# Design Review: A Nanobody Against a Peptidase Inhibitor Family I36 Protein

The target is a peptidase inhibitor family I36 protein from Streptomyces, and the sequence shown may be one domain of it.

Target sequence: MAGPATADSSGASAAECPPGGSLCLYEGTDFTGERFTVSSLGPGGVCVSLVDHGWGDRARSAINTHSGHAAMFLNDDCLGGPYQVPGNSSLADFGSFVPKSVWVPAD

Starting nanobody, with residues numbered sequentially along the chain: EVQLVESGGGLVQPGGSLRLSCAASGGTSGYNRRGWFRQAPGKEREFVAAINTGNGKTAYADSVKGRFTISADNSKNTAYLQMNSLKPEDTAVYYCAKYDPAGNIDWGQGTLVTVSS

Predicted complex (target, then binder):
């Protein structure tokens, strides 16, 4: 399941989520605070552990610039889900949901 | 379409045990996550347990850790949930699921577990 992927943490605003194939996770609601960005580098979708990157308890909002959906999971290894983020959409407030892993499409 | 058939639900006294089974049929060979969810009356469906059938890793909701065990038999395309030390709070309709990480998910029809003295 695990293929090549990029993951990046930065203190960027919502306006900086790269278009055309990124899942941007934000530490605050409404796309505020530090950003962790996930993309698949290979031909297929990839499951990425947020725990392994120090983001297992940090994400509170997301922007998905992939054309396909991404998914979030309560547990590592893409277990405890899926909770989908539709393509080219965003979730401004996860509420009590705190993902520990995500899946992103390859597009 | 994938068919998932749950069995093993029923009425049990507190402290008792039940074993749920979820047999899968149909073409979902790429789906390597199996899970159990439950829904009590008036509540949203909640995660109970899941297993990655490719690597054997498991995850559990905090409310069931130490009491429930998920397993899978890949040769029978069947997932199991062993439920020990049952409490009235475990009363719910239990649904099995078979899914891939992309969020393509097939659900069973549900089996009722009632824990009551």
């Amino acid at each position: 399941m695990a293929g090549p992927a990029t993951a990046d943490s930065s203190g960027a605003s919502a306006a900086e989520c790269p278009p055309g194939g990124s899942l941007c996770l934000y530490e605050g609601t409404d796309f505020t605070g530090e950003r962790f960005t996930v993309s698949s580098l290979g031909p297929g979708g990839v499951c990425v552990s947020l725990v392994d990157h120090g983001w297992g308890d940090r994400a509170r909002s997301a922007i998905n610039t992939h054309s396909g959906h991404a998914a979030m999971f309560l547990n590592d290894d893409c277990l405890g889900g899926p909770y989908q983020v539709p393509g080219n959409s965003s979730l401004a407030d996860f509420g009590s949901f705190v993902p520990k892993s995500v899946w992103v499409p390859a597009d | 379409e994938v068919q998932l058939v749950e069995s093993g639900g029923g009425l049990v006294q507190p402290g008792g045990s039940l074993r749920l089974s979820c047999a899968a049929s149909g073409g979902t060979s790429g789906y390597n996550r199996r899970g159990w969810f439950r829904q009590a009356p008036g509540k949203e469906r909640e995660f109970v347990a899941a297993i990655n059938t490719g690597n054997g890793k498991t995850a559990y909701a905090d409310s069931v850790k130490g009491r429930f065990t998920i397993s899978a038999d890949n040769s029978k395309n069947t997932a199991y949930l062993q439920m020990n030390s049952l409490k009235p709070e475990d009363t719910a309709v239990y649904y099995c699921a078979k899914y891939d990480p992309a969020g393509n998910i097939d659900w069973g029809q549900g089996t009722l577990v009632t824990v009551s003295s």

Every effect described here was computed from predicted structures and judged at the binding interface; none was measured in a laboratory.

## G to N at position 103

G103 sits in CDR3, where its backbone hydrogen-bonded to the target's Q84. The swap gave this position a polar side chain.

The mutant tied with the parent sequence in silico, so the parent was kept. N103 came only loosely near Q84, and the neighboring A102 lost its backbone hydrogen bond to the target's H69. Those losses did not show in the ranking, and the contacts alone do not say why.

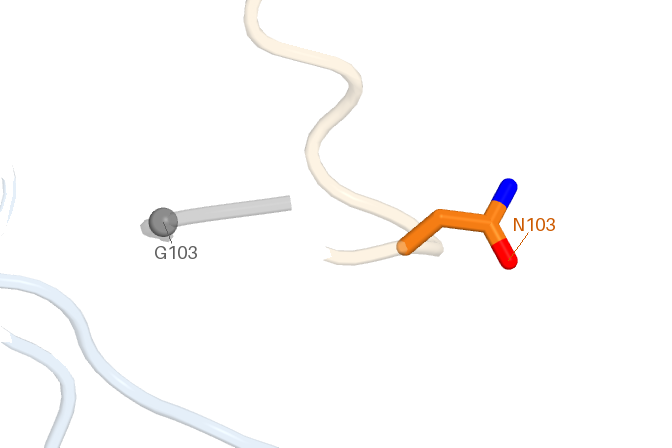
G to N at position 103, with the old side chain in gray and the new one in orange; target residues would be blue, but none lies close enough to be drawn. The close-ups each come from a single predicted structure, whose polar contacts are dashed; the discussion ignores those that don't recur across predictions.

## G to S at position 103

The same glycine was changed again, this time to serine, a smaller polar residue than asparagine. The contact at stake was once more the backbone hydrogen bond to the target's Q84.

In the prediction this mutant was level with the parent sequence, which stayed in place. S103 lay near the target's H69, A71, F73, P82 and Q84 without settling firmly against any of them. A small polar side chain was probably tolerated here because it neither clashed nor added a firm contact.

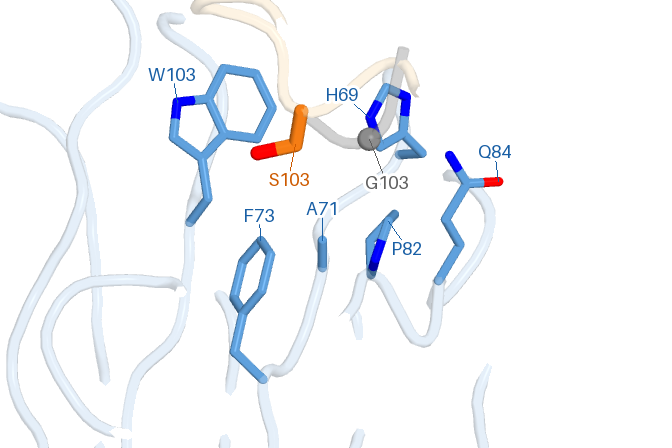
G to S at position 103, shown with the target's H69, A71, F73, P82, Q84 and W103.

## N to F at position 52 and Y to L at position 99

Two swaps were made together. N52, in CDR2, hydrogen-bonded to the target's D77. Y99, in CDR3, used its side chain to hydrogen-bond to the backbone of the target's G80, and its ring rested on G81 and P82.

The double mutant underperformed in silico by a wide margin, and the parent sequence was retained. No reliable binding arrangement was predicted, so there are no new contacts to interpret. Both swaps replaced a side chain that can hydrogen-bond with one that cannot, which may be part of the reason, but the pair does not show which loss mattered more.

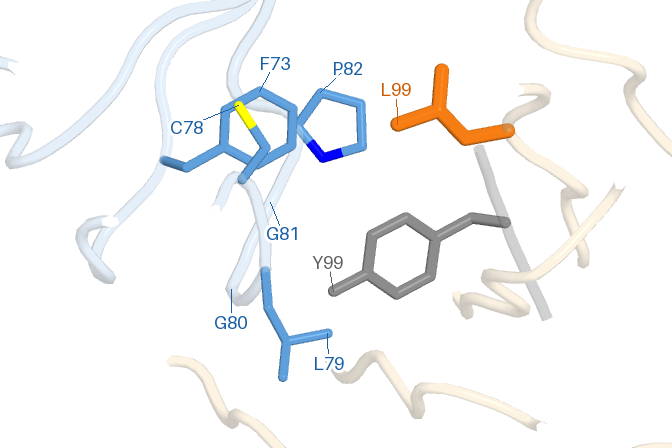
Y to L at position 99, shown with the target's F73, C78, L79, G80, G81 and P82.

## I to F at position 105

I105, near the end of CDR3, came close to the target's G81 and P82 but made no firm contact with either. The swap exchanged a branched aliphatic side chain for a larger, flat aromatic one.

This mutant outperformed the parent sequence in silico, and F105 was carried forward. The new ring packed against the target's P82, and the framework residue F37 gained a contact with G81. The likely reason is that a broad aromatic surface suits a proline better than isoleucine does.

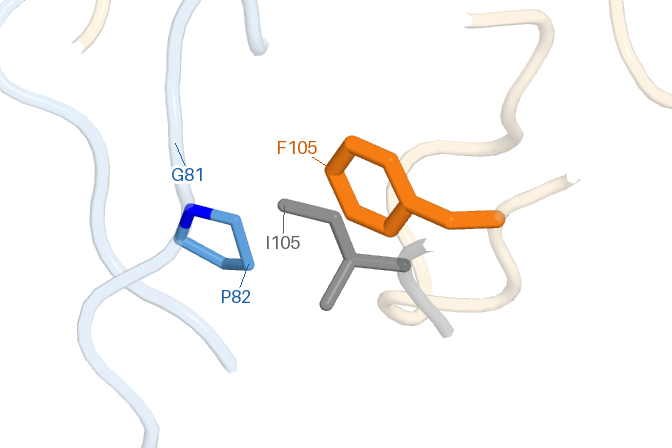
I to F at position 105, shown with the target's G81 and P82.

## A to D at position 50 and F to L at position 105

A50, in CDR2, packed against the target's L79, while F105 now covered P82. The first swap introduced a negative charge; the second replaced the aromatic ring with a smaller aliphatic group.

The mutant came out behind in the prediction, and the parent sequence stood. D50 still touched L79 and its side chain gained a hydrogen bond to the backbone of G80, while L105 still packed on P82. Y99 shifted its hydrogen bond from the backbone of G80 to that of G81 and now packed on P82. Against these gains, F37 lost G81, and R33 in CDR1 lost its salt bridge with the target's D77. A new acid in the same region may have competed for the arginine's charge, though the effect of F105L cannot be separated out.

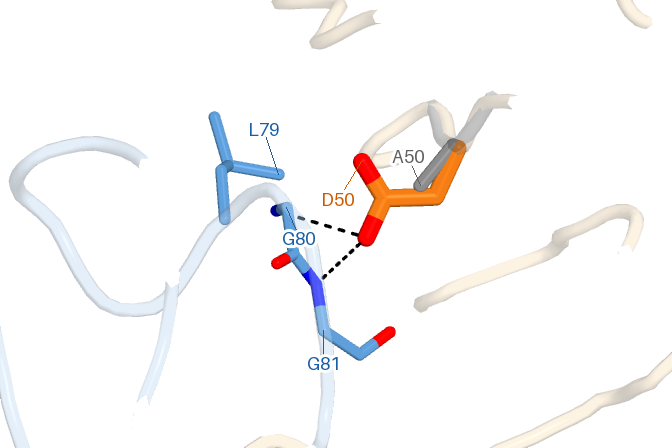
A to D at position 50, shown with the target's L79, G80 and G81.

## R to K at position 33 and F to L at position 105

R33 was among the busiest residues in the interface. It formed a salt bridge with the target's D77, hydrogen-bonded through its side chain to the backbone of D77 and C78, and packed on L79. The swap to lysine kept the positive charge, while F105, which packed on P82, again became leucine.

The pair fell far behind the parent sequence in the prediction and was not adopted. No dependable placement on the target emerged. Lysine has fewer hydrogen-bonding groups than arginine, so it may not replace all of R33's contacts. The previous mutant also carried L105 and still had an interpretable interface, which points some suspicion at position 33 without proving it.

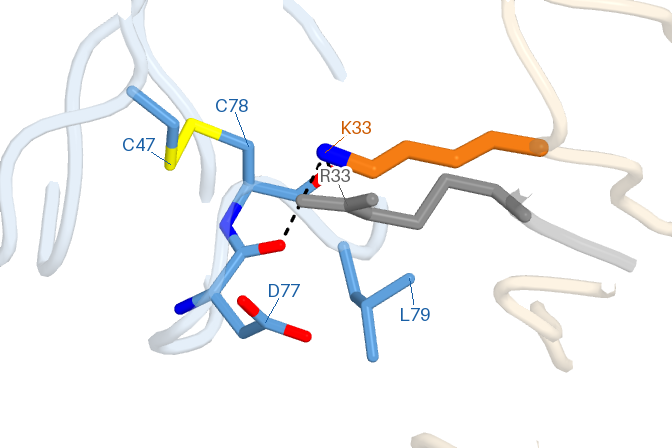
R to K at position 33, shown with the target's C47, D77, C78 and L79.

## R to H at position 33 and F to I at position 105

Here R33, with its salt bridge to the target's D77, became histidine, and F105, which packed on P82, returned to the original isoleucine.

The mutant underperformed badly in silico, leaving the parent sequence unchanged. H33 hydrogen-bonded to the backbone of C78 and packed on C78 and L79, but the salt bridge with D77 was gone. K57 in CDR2 formed one with D77 instead, while N52 and N55 lost their hydrogen bonds to that same residue. I105 made no lasting contact with the target. Histidine is shorter than arginine and often uncharged, which probably weakened the hold on D77; losing the F105 ring may have added to the damage.

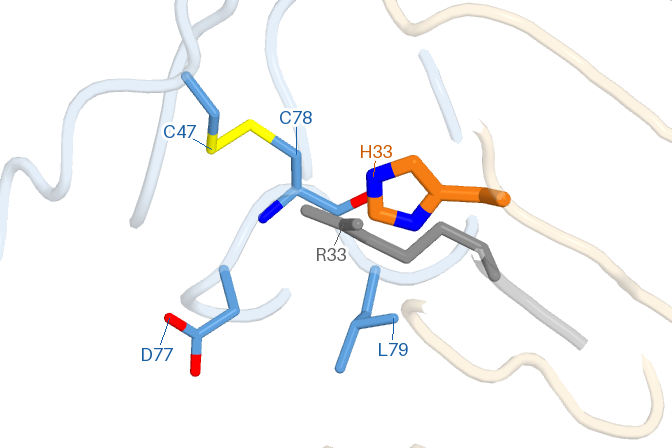
R to H at position 33, shown with the target's C47, D77, C78 and L79.

## R to L at position 33 and P to F at position 101

R33 was changed once more, now to a side chain with no charge and no hydrogen-bonding group. In the same mutant P101, a CDR3 residue that packed on the target's C78 and W103, became phenylalanine.

The result was a steep drop below the parent sequence in the prediction, and neither swap was kept. The model offered no trustworthy pose. Leucine cannot pair with the acidic D77, which is a plausible cause, but the bulkier F101 could equally have contributed.

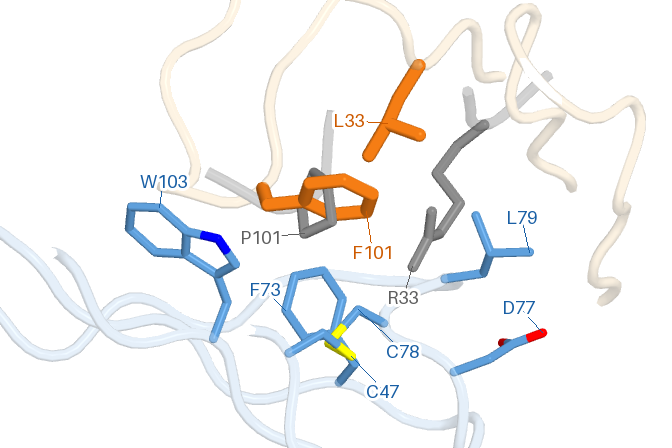
R to L at position 33 and P to F at position 101, shown with the target's C47, F73, D77, C78, L79 and W103.

## F to G at position 105

This swap tested position 105 alone, removing the whole side chain that packed on the target's P82.

The mutant came out behind in the prediction, so F105 remained. G105 kept no lasting contact with the target. With nothing else changed, the likeliest explanation is simply the loss of the ring's hydrophobic surface.

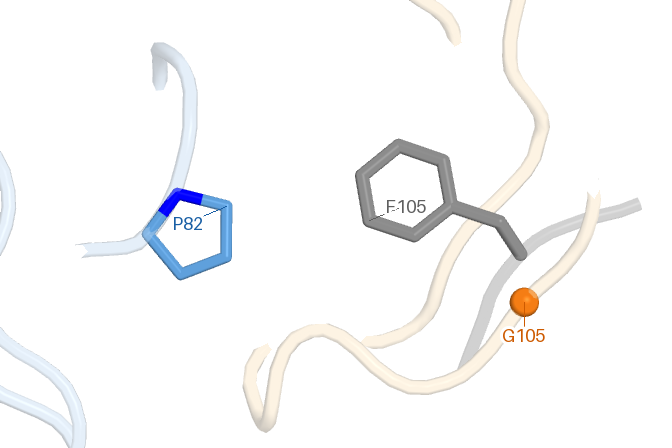
F to G at position 105, shown with the target's P82.

## F to Y at position 105

Tyrosine keeps the aromatic ring of F105 and adds a hydroxyl group. The old residue's contact was again with the target's P82.

It, too, underperformed the parent sequence in silico, and phenylalanine was retained. Y105 still packed on P82, but F37 lost its contact with G81. The added polar group may be poorly suited to this largely nonpolar spot.

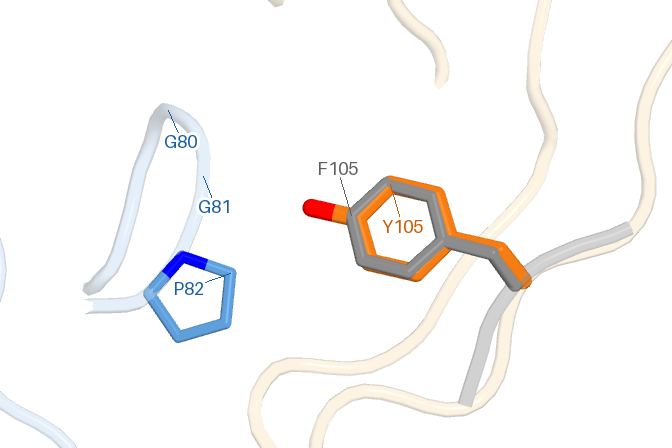
F to Y at position 105, shown with the target's G80, G81 and P82.

## N to R at position 32 and R to M at position 34

Both positions lie in CDR1, on either side of R33, and neither N32 nor R34 had a steady contact with the target. The two swaps moved a positive charge from one side of R33 to the other and placed a flexible hydrophobic residue at position 34.

The double mutant came out ahead in the prediction, and both swaps joined the parent sequence. R32 and M34 still made no steady contact with the target. Elsewhere, P101 gained packing on F73, while A50 no longer packed firmly on L79. These contacts do not explain the gain; an indirect effect on the loop is possible, and the credit cannot be divided between the two swaps.

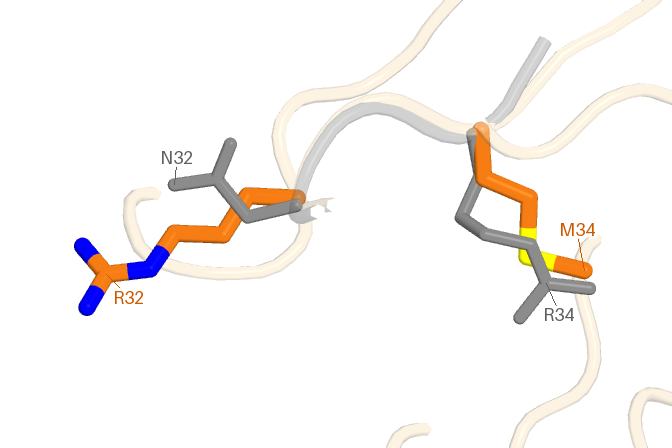
N to R at position 32 and R to M at position 34, with no target residue close enough to be drawn.

## Y to N at position 99

Y99 packed on the target's G80 and hydrogen-bonded to its backbone. Asparagine is also polar, but it is shorter and has no aromatic ring.

Made alone, this swap left the mutant far behind the parent sequence in the prediction, and Y99 stayed. N99 came only loosely near F73 and C78. A50 regained its packing on L79, but F37 lost G81 and P101 lost F73. The missing reach and ring of tyrosine probably account for much of the drop.

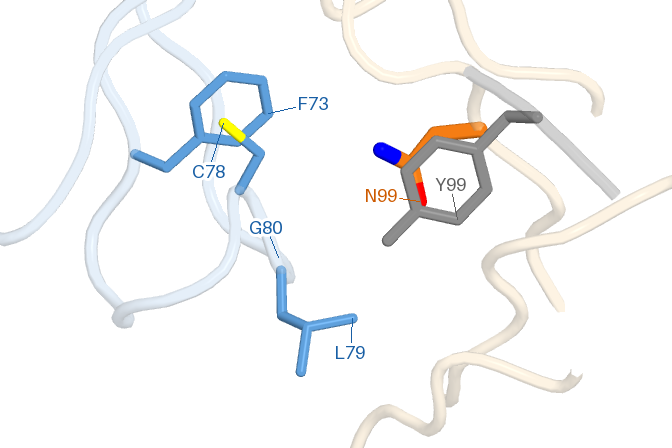
Y to N at position 99, shown with the target's F73, C78, L79 and G80.

## P to W at position 101

P101 packed on the target's F73, C78 and W103. The swap replaced this compact, rigid residue with the largest natural side chain.

The mutant underperformed by a wide margin in silico, and proline was kept. No credible pose was predicted. Tryptophan may be too large for a space that proline already filled.

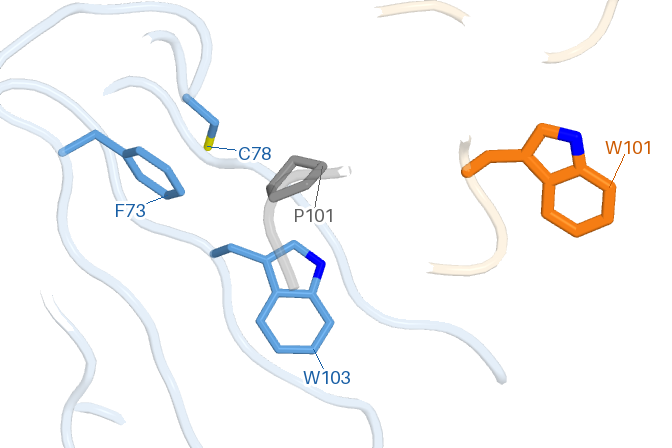
P to W at position 101, laid onto the earlier design's pose and shown with the target's F73, C78 and W103.

## N to R at position 55 and A to L at position 59

Both residues belong to CDR2. N55 hydrogen-bonded to the target's D77, and A59 packed on N75 and L79. One swap brought in a long, positively charged side chain, the other a bulkier hydrophobic one.

The pair came out far behind in the prediction, and the parent sequence held. Its placement on the target could not be trusted. An arginine might be expected to suit the acidic D77, so added bulk at one or both positions is the more plausible problem, though the two were not tested apart.

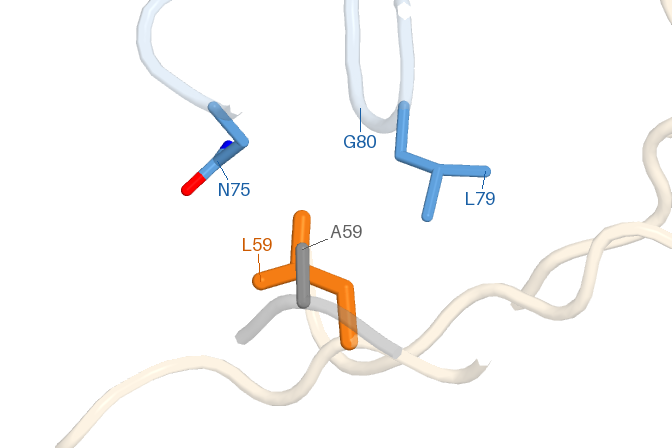
A to L at position 59, shown with the target's N75, L79 and G80.

## A to Y at position 50

A50 now lay near the target's L79 and G80 without packing firmly on either. Tyrosine put a large aromatic side chain in its place.

This single swap underperformed heavily in silico and was dropped. The prediction gave no convincing pose. The likely cause is size: a residue this close to the target may leave little room for a ring.

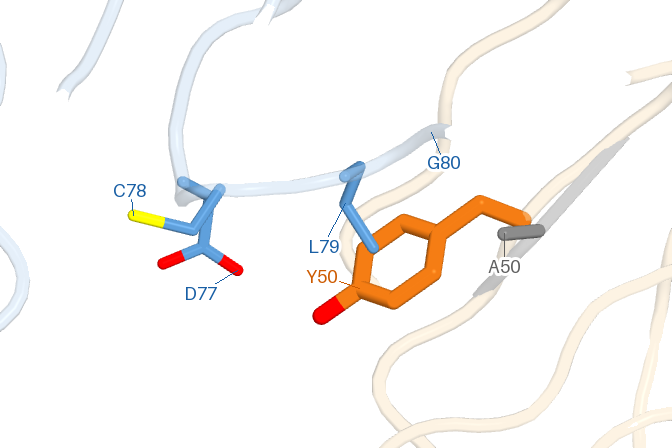
A to Y at position 50, laid onto the earlier design's pose and shown with the target's D77, C78, L79 and G80.

## K to Y at position 57 and P to I at position 101

K57, in CDR2, packed against the target's D77, and P101 packed on F73, C78 and W103. The mutant exchanged the lysine for an uncharged aromatic residue and the proline for a branched aliphatic one.

It fell well short of the parent sequence in the prediction, so neither swap was kept. Y57 only approached D77 and L79, while I101 held C78 and W103 but lost F73. R33 gained a hydrogen bond to the backbone of C78 yet lost its salt bridge with D77, and N52 lost its hydrogen bond to D77. F37 moved from G81 to P82, and F47 gained G81. Removing a positive charge beside D77 may have hurt, but the change at position 101 came with it.

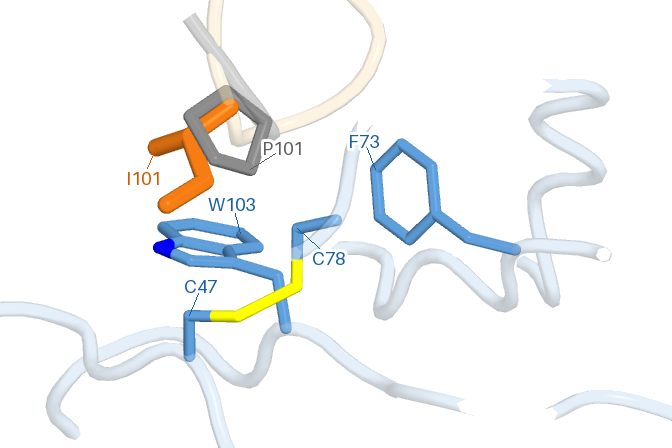
P to I at position 101, shown with the target's C47, F73, C78 and W103.

## The final design

The best design carried I to F at position 105, together with N to R at position 32 and R to M at position 34. It outperformed the starting nanobody by a wide margin in silico, with moderate confidence in its predicted interface.

Final nanobody sequence: EVQLVESGGGLVQPGGSLRLSCAASGGTSGYRRMGWFRQAPGKEREFVAAINTGNGKTAYADSVKGRFTISADNSKNTAYLQMNSLKPEDTAVYYCAKYDPAGNFDWGQGTLVTVSS

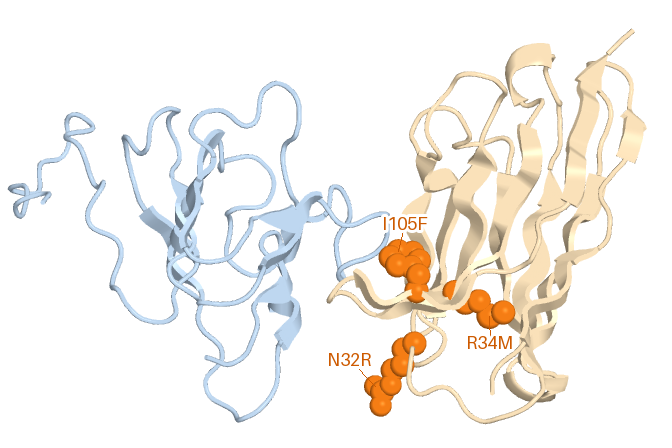
The whole final complex, with the target in pale blue, the binder in pale orange, and the side chains that differ from the start as orange spheres.

## What this target wants from a binder

The predictions favor a positively charged and polar group of residues around the target's acidic D77. In the final model, R33 formed a salt bridge with D77, N52 and N55 hydrogen-bonded to it, and K57 packed against it. Arginine is the favored choice at position 33: lysine, histidine and leucine all fell far behind, although each came with a second swap. The evidence for keeping N52, N55 and K57 also comes only from paired swaps.

Around the target's G80 and P82, the predictions favor aromatic side chains with particular roles. Y99 combined a ring with a hydrogen bond to the backbone of G80, and asparagine alone was a poor substitute. At position 105, phenylalanine beat isoleucine, glycine and tyrosine in single swaps, so a nonpolar ring looks better than a smaller or more polar group.

Compact residues are favored where the binder sits close to the target. Tyrosine at position 50 and tryptophan at position 101 each did badly alone, which argues for keeping A50 and P101 and avoiding large side chains there. A59 probably belongs with them, but leucine was tried there only alongside another change. Position 103 looks more forgiving, since asparagine and serine both matched glycine in the original background.

Finally, R32 and M34 are worth keeping as a pair, even though neither touched the target and their benefit remains unexplained. Testing them separately would show whether both are needed.